An isoleucine sits in an otherwise polar loop, a greasy spot among serines and basic residues. That loop and the helical surface beside it form most of our site on the target, a DUF5329 domain-containing protein from Gilvimarinus.

The target's sequence: MLRKISVYFFSLFISIAACAASDEEEIQYLIDFVAESGVTFIRNGSEHSAREAAEHLQMKYNRASRYAKDAEGFIDNLASKSSITRRPYQVVLADGTMLNASDWLYSALRQYRAQADSEAAP

Our starting design, a helical minibinder of 74 residues: PSLAAERRRRRKQARDYRRAYRDYKRRMRRAYREARRAGLSPGEIAAVLLAVKQQYEAQVVLMKLEAEQRAREQ

Here is the predicted structure of the unmutated complex.
Amino acid sequence: MLRKISVYFFSLFISIAACAASDEEEIQYLIDFVAESGVTFIRNGSEHSAREAAEHLQMKYNRASRYAKDAEGFIDNLASKSSITRRPYQVVLADGTMLNASDWLYSALRQYRAQADSEAAP
Amino acid sequence: PSLAAERRRRRKQARDYRRAYRDYKRRMRRAYREARRAGLSPGEIAAVLLAVKQQYEAQVVLMKLEAEQRAREQ
């Protein structure tokens, strides 16, 4: 009985730590993905470079990380819309396609997770 | 910056905060109605409303950061 409880407690503790590291890793991936993307960000009708946008997202995360406990929270609460106007951020891809930044970031997150699952599978 | 310019900036900030709060209340009412129509349990409804509240709280923090930035530039 006590050895069984100890093993479960130890396993649970390891799983919790791994989940927290995974969340922060995903958020940092998204910021880096923005920085290296080469897309144009549209914020309130103004154009910004991808690196400027990544710096802005990093500053928001550093000051408001309690509202971004996971990648979904980061996208929804910090990376989707102007705080003042509530206009969605948009990105313009190299081919001229315009997307909401939130949709684009969720797509990047799904691809990142799919790659991580592929690497973990036998 | 002049006293008149500072008063205009403060009035704009107050309008922005009032608008954010009105928008938040509207989003809360809409989220509640949609959750009820979808047949969500009381616990599920509470979770949906908490997410809307957290997004509003993040917005307010970010608005304060923006206001601080603009004040330094003057």
């Amino acid at each position: 009985m006590l050895r069984k409880i100890s093993v479960y407690f130890f396993s649970l503790f390891i799983s919790i730590a791994a989940c927290a590291a995974s969340d922060e890793e995903e958020i940092q991936y998204l910021i880096d993905f923005v920085a290296e993307s080469g897309v144009t960000f549209i914020r309130n009708g103004s154009e910004h470079s991808a690196r400027e946008a990544a710096e802005h997202l990093q500053m928001k995360y550093n000051r408001a990380s309690r509202y971004a406990k996971d990648a979904e929270g980061f996208i929804d609460n910090l990376a989707s819309k102007s705080s003042i106007t509530r206009r969605p951020y948009q990105v313009v891809l190299a081919d001229g396609t315009m997307l909401n930044a939130s949709d684009w970031l969720y797509s990047a997150l799904r691809q990142y997770r799919a790659q991580a699952d592929s690497e973990a599978a036998p | 910056p002049s006293l008149a310019a500072e008063r205009r900036r403060r009035r704009k900030q107050a309008r922005d905060y009032r608008r954010a709060y009105r928008d938040y209340k509207r989003r809360m009412r809409r989220a509640y109605r949609e959750a009820r129509r979808a047949g969500l349990s009381p616990g599920e409804i509470a979770a949906v409303l908490l997410a809307v509240k957290q997004q509003y709280e993040a917005q307010v923090v970010l608005m304060k950061l923006e206001a601080e930035q603009r004040a330094r530039e003057q």

Every structure and outcome here comes from computation, not from experiment. Each design is made from, and compared with, the best so far, which we call the parent.

Would changing the binder's R to E at position 27 and M to Y at position 63 make binding weaker or stronger? Prediction: much weaker, most likely. In the parent, R27 lies against the like-charged target R86, and M63 rests on target S83. An acid facing R86 sounds attractive, but this design finds no reliable pose, and we cannot separate the edits.

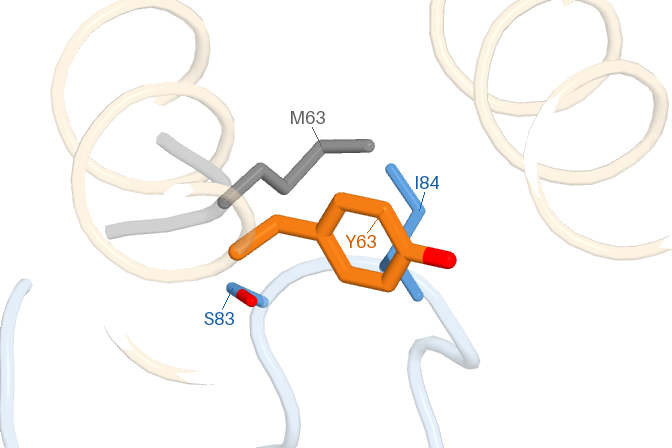
M to Y at position 63 near target S83 and I84, with the old side chain gray, the new one orange and target residues blue. Here and below, any dashes link polar atoms that lie close in one sampled model; the description keeps to bonds found in a majority of the models.

If you try Q to H at position 59 and L to Y at position 62, what do you anticipate? Prediction: a steep decline. The parent's Q59 hydrogen-bonds to target R86 and the S83 backbone, while its L62 nestles against target K60, L78 and S83. Rigid rings may fit poorly here, though no trustworthy complex emerges to show it.

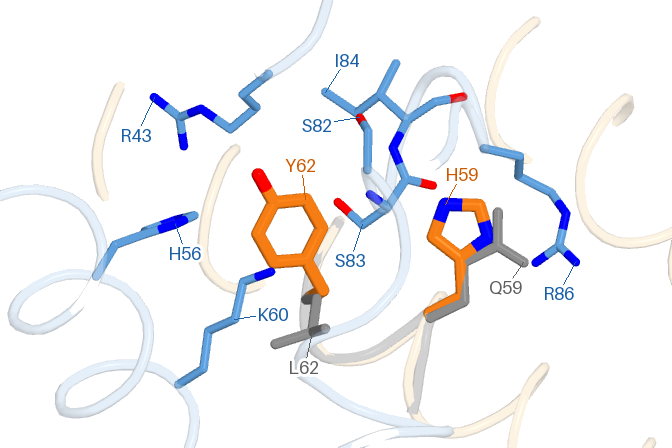
L to Y at position 62 and Q to H at position 59, overlaid on the parent's pose near target K60, S83 and R86.

Does it hurt binding to change Q to S at position 59, V to L at position 61, L to Q at position 62 and R to I at position 70? Prediction: yes, badly. Besides altering positions 59 and 62, this replaces V61, which leans on target Y67, and R70, which grazes target I84. The binder's placement becomes uncertain, and no single edit can be blamed.

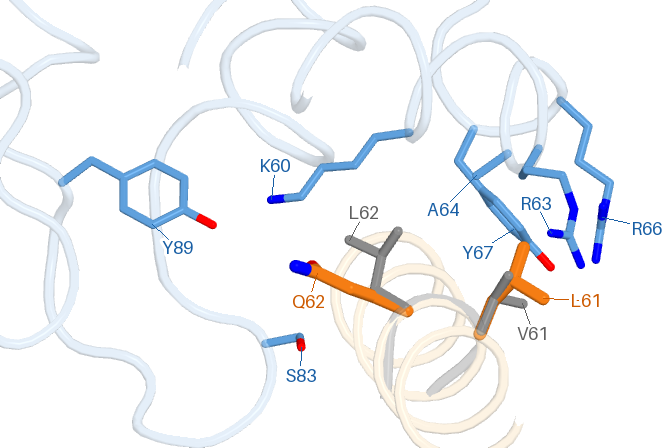
L to Q at position 62 and V to L at position 61, overlaid on the parent's pose near target K60, Y67 and S83.

Suppose we build M to I at position 63 alone: does it beat the parent? Prediction: probably not; it falls far short. The parent's methionine lies against target S83, whereas the isoleucine design has no dependable pose. Perhaps a flexible, unbranched chain fits beside this loop more easily than a branched one.

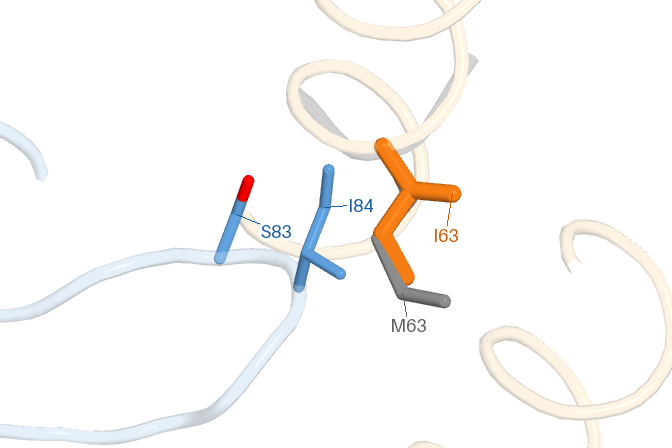
M to I at position 63, beside target S83 and I84.

Is binding weaker or stronger with E to W at position 57 and A to F at position 58? Prediction: far weaker, most likely. Both original residues touch target Y67, and A58 also meets target N77. Two large aromatics might crowd that surface, but without a credible pose this remains a guess.

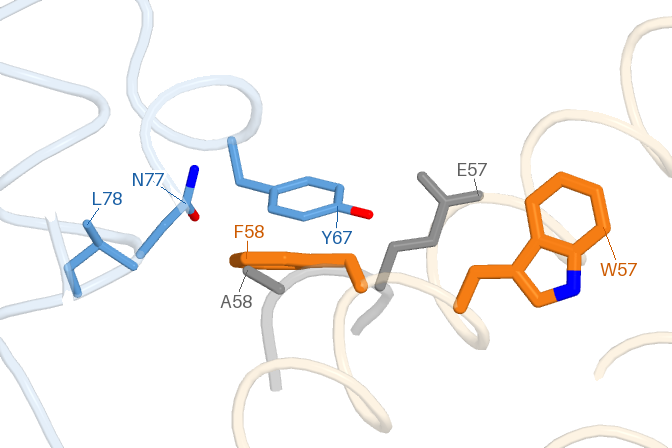
A to F at position 58 and E to W at position 57, with target Y67, N77 and L78.

What do you expect from L to F at position 65 with R to K at position 70? Prediction: essentially no change. The phenylalanine keeps leucine's contact with target R63 and adds target M59, while the lysine finds no steady partner. Elsewhere, binder L62 trades target S83 for R63 and A64, and binder V61 leaves target Y67. Gains and losses may cancel, and the parent stays.

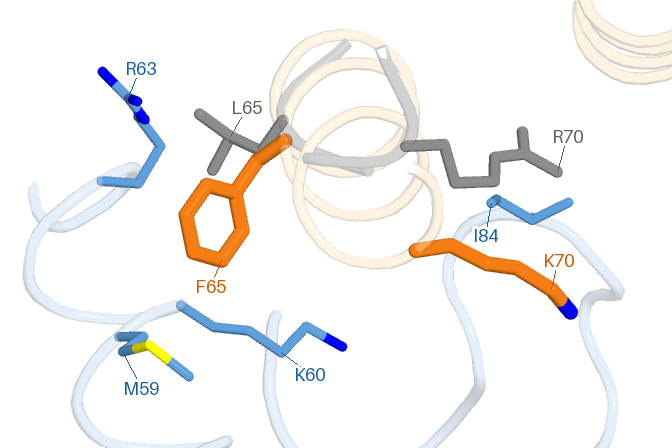
L to F at position 65 and R to K at position 70, with target M59, R63 and I84.

Does L to N at position 62 hurt binding? Prediction: no, it is essentially unchanged. Leucine's packing gives way to hydrogen bonds with target S83 and the backbone of target N77. These plausibly repay the loss, since a polar group can sit in an interface when it finds partners. We keep the leucine.

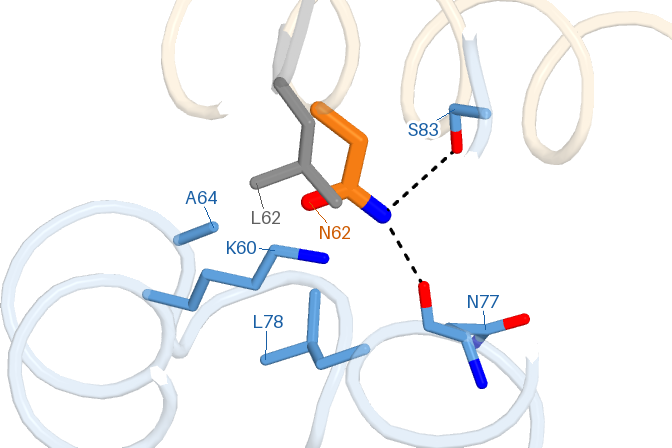
L to N at position 62, among target K60, N77, L78 and S83.

Would a design with D to M at position 16, Q to T at position 55, L to D at position 62 and L to Y at position 65 beat the parent? Prediction: probably not; it trails by a long way. The parent's D16 and Q55 only brush the target, while its L62 and L65 pack against it. Burying a charge at position 62 could be costly, but four edits and no settled pose leave the cause open.

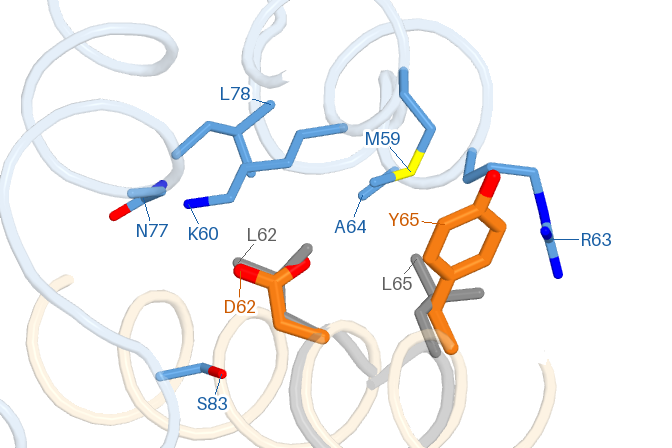
L to D at position 62 and L to Y at position 65, overlaid on the parent's pose near target K60, R63 and L78.

Does L to A at position 65 give weaker binding, or stronger? Prediction: stronger, most likely. Alanine touches target R63, as leucine does. Binder L62 gains target A64 and binder M63 gains target I84, while the binder's V61 and E66 lose packing. The helix may be settling differently, though the contacts offer no clear explanation. This design becomes the parent.

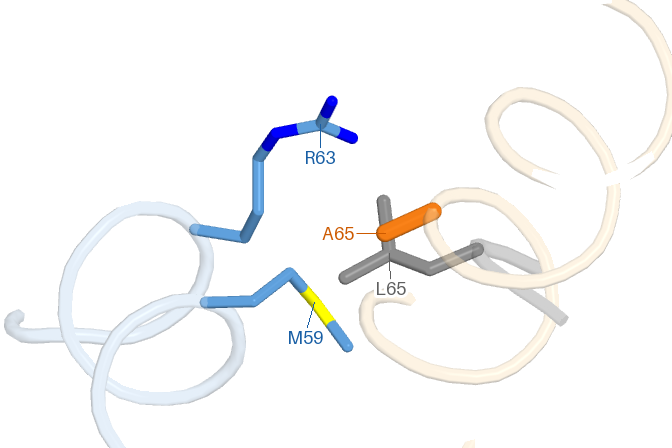
L to A at position 65, beside target M59 and R63.

If you try A to M at position 58 and Q to R at position 59, what happens to binding? Prediction: an improvement. Methionine covers target Y67 and N77, where this parent's alanine meets only Y67. Arginine keeps the hydrogen bond to the target's S83 backbone and adds the I84 backbone, despite the like charge of target R86 nearby. Binder E66 also bonds to target S82. Longer reach may help at either position, and both edits carry forward.

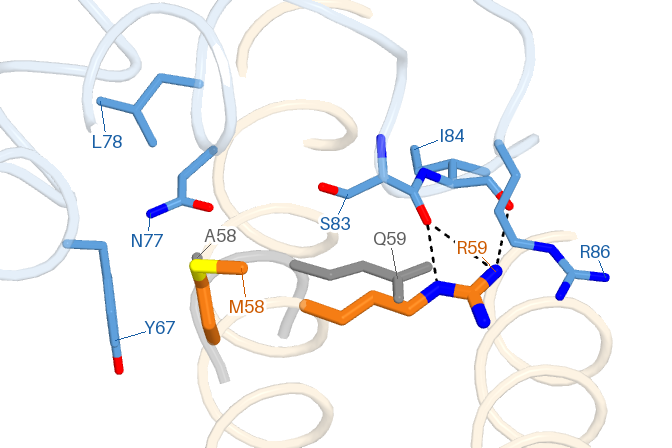
Q to R at position 59 and A to M at position 58, with target Y67, N77, S83, I84 and R86.

Does R to Q at position 59, together with A to F at position 67, hurt binding? Prediction: yes, it does. The phenylalanine packs against target I84, which alanine scarcely reaches, but the glutamine retains only its bond to the target's S83 backbone. Binder E66 also lets go of target K60 and S82. A looser hold on the loop is the likely cause, so we drop both edits.

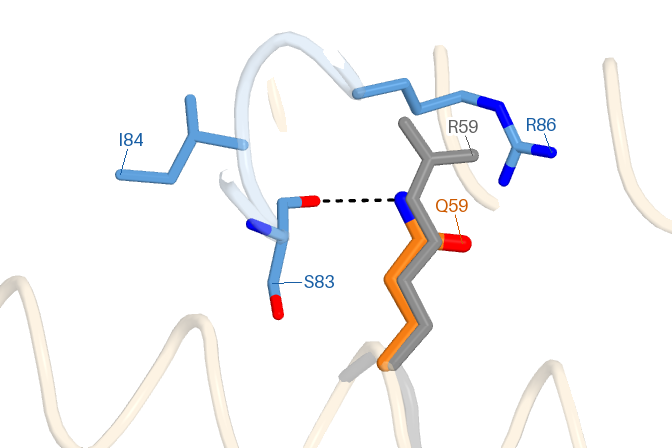
R to Q at position 59, facing target S83, I84 and R86.

If we build Q to N at position 13 with Q to I at position 69, does it outdo the parent? Prediction: most likely, yes. Position 13 has no lasting target contact either way. Position 69 gives up a hydrogen bond to target H56 and now packs against target M59 and K60. That nonpolar contact may be responsible, though it is not tested alone. This is our new parent.

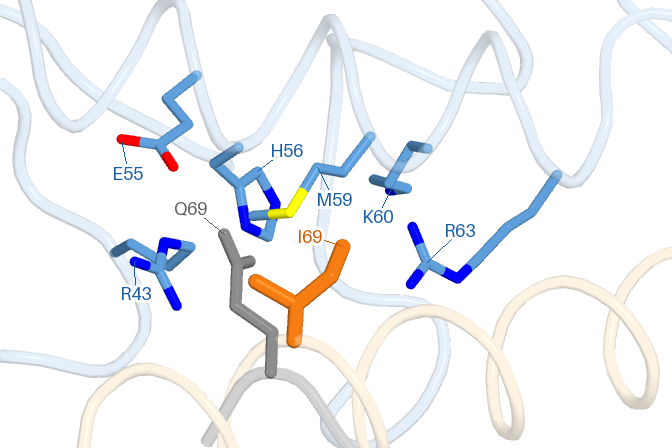
Q to I at position 69, near target H56, M59 and K60.

Would E to K at position 57 weaken binding or strengthen it? Prediction: probably neither; the two are roughly equal. Either side chain merely skims target Y67, which may be why reversing the charge matters so little. The parent stands.

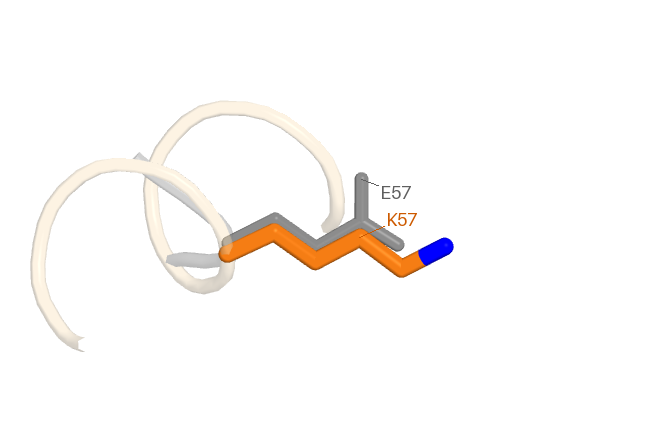
E to K at position 57, with no target residue close enough to draw.

What do you anticipate from R to K at position 59 and I to R at position 69? Prediction: a large decline. The parent's R59 bonds to the target loop's backbone, and its I69 lies on target M59 and K60. Lysine lacks arginine's broad array of hydrogen-bond donors, and a new arginine could repel target K60. With no reliable pose, either explanation is conjecture.

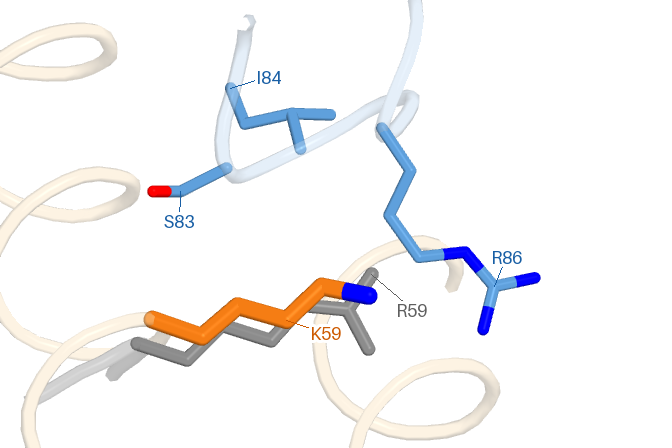
R to K at position 59, overlaid on the parent's pose near target S83, I84 and R86.

Is binding harmed by A to L at position 65 with E to Q at position 68? Prediction: no, it stays about the same. Leucine adds target K60 to alanine's contact with target R63, while position 68 swaps its salt bridge to that arginine for a hydrogen bond. Extra packing may offset the lost charge pair. Neither edit is kept.

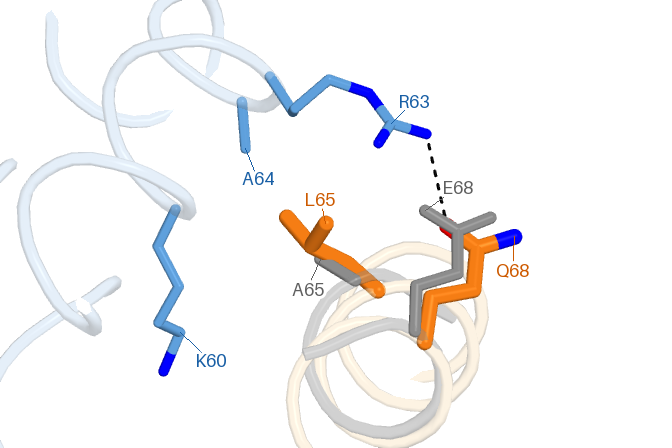
A to L at position 65 and E to Q at position 68, with target K60, R63 and A64.

Assuming we build A to Y at position 67, does it beat the parent? Prediction: probably not; they come out even. The tyrosine rests on target I84, which alanine hardly touches, yet brings no advantage, so alanine stays. Tolerance of this ring suggests that the earlier decline with phenylalanine owes more to losing binder R59.

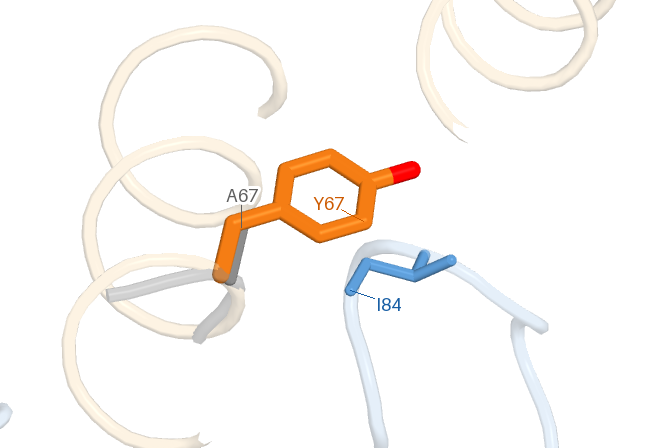
A to Y at position 67, beside target I84.

Is binding weaker or stronger with E to K at position 57, A to L at position 65, I to Q at position 69 and R to E at position 70? Prediction: stronger, most likely. The lysine still only skims target Y67, the leucine spans target M59 and R63, and the glutamine recovers its hydrogen bond to target H56. The glutamate lightly touches target R43, N44 and I84, and binder E66 gains a hydrogen bond to target S83. An acid may suit the neighbourhood of R43 better than arginine does, but the credit belongs to the set. All four edits carry forward.

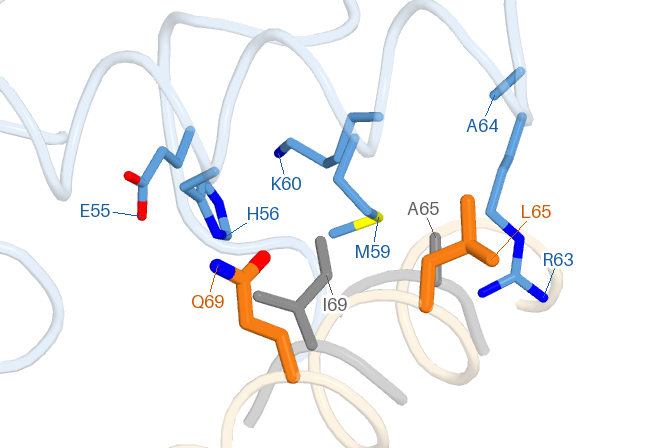
I to Q at position 69 and A to L at position 65, with target H56, M59, K60 and R63.

If you try A to E at position 5, what outcome do you expect? Prediction: essentially no change. This position on the binder's first helix makes no persistent target contact with either side chain, and the edit is left behind.

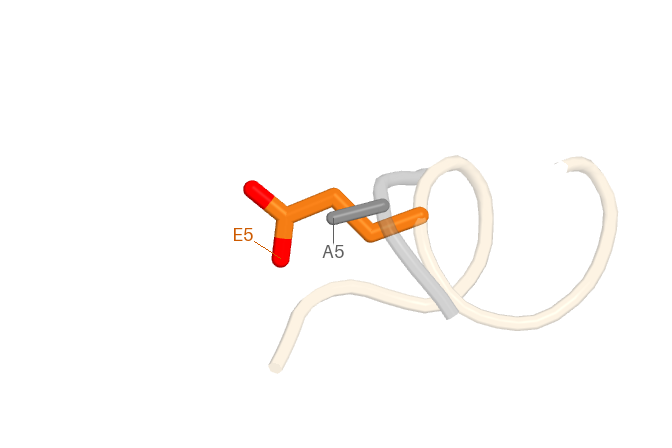
A to E at position 5, with no target residue near enough to show.

The best design overall is therefore the current parent, predicted to bind far better than the start. Its net changes are N13, K57, M58, R59 and E70.

Its sequence: PSLAAERRRRRKNARDYRRAYRDYKRRMRRAYREARRAGLSPGEIAAVLLAVKQQYKMRVVLMKLEAEQEAREQ

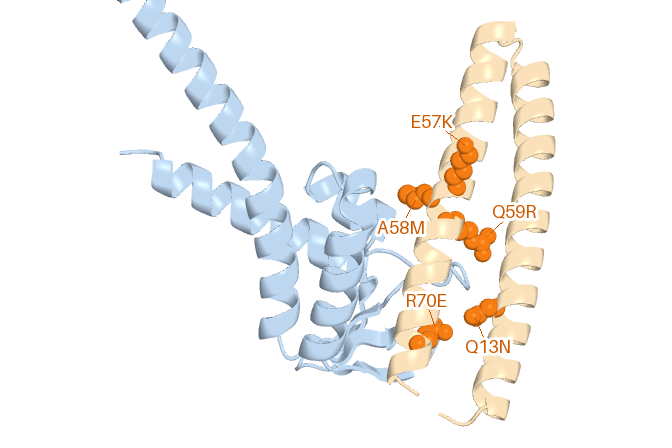
The final complex, with the target pale blue, the binder pale orange and side chains that differ from the start as orange spheres.

So what does this target want? The predictions favor a helix that pairs hydrogen bonds to the loop with packing on the target's helices. At the loop, they favor arginine at binder position 59 for the backbone of target S83 and I84, flexible methionine at 63, and glutamate at 66 for target S82, S83 and nearby K60. The binder's nonpolar M58, V61 and L62 cover target Y67, N77 and L78, although asparagine also serves at 62. Its acids E68 and E73 pair with target R63 and R43, with glutamine tolerated at 68. Depending on the accompanying edits, position 65 takes alanine or leucine, and position 69 glutamine or isoleucine.

The predictions argue against isoleucine at 63 and, less certainly because the edits come in groups, against replacing binder R59, placing large aromatics at both 57 and 58, or putting tyrosine or aspartate at 62, tyrosine at 63 or arginine at 69.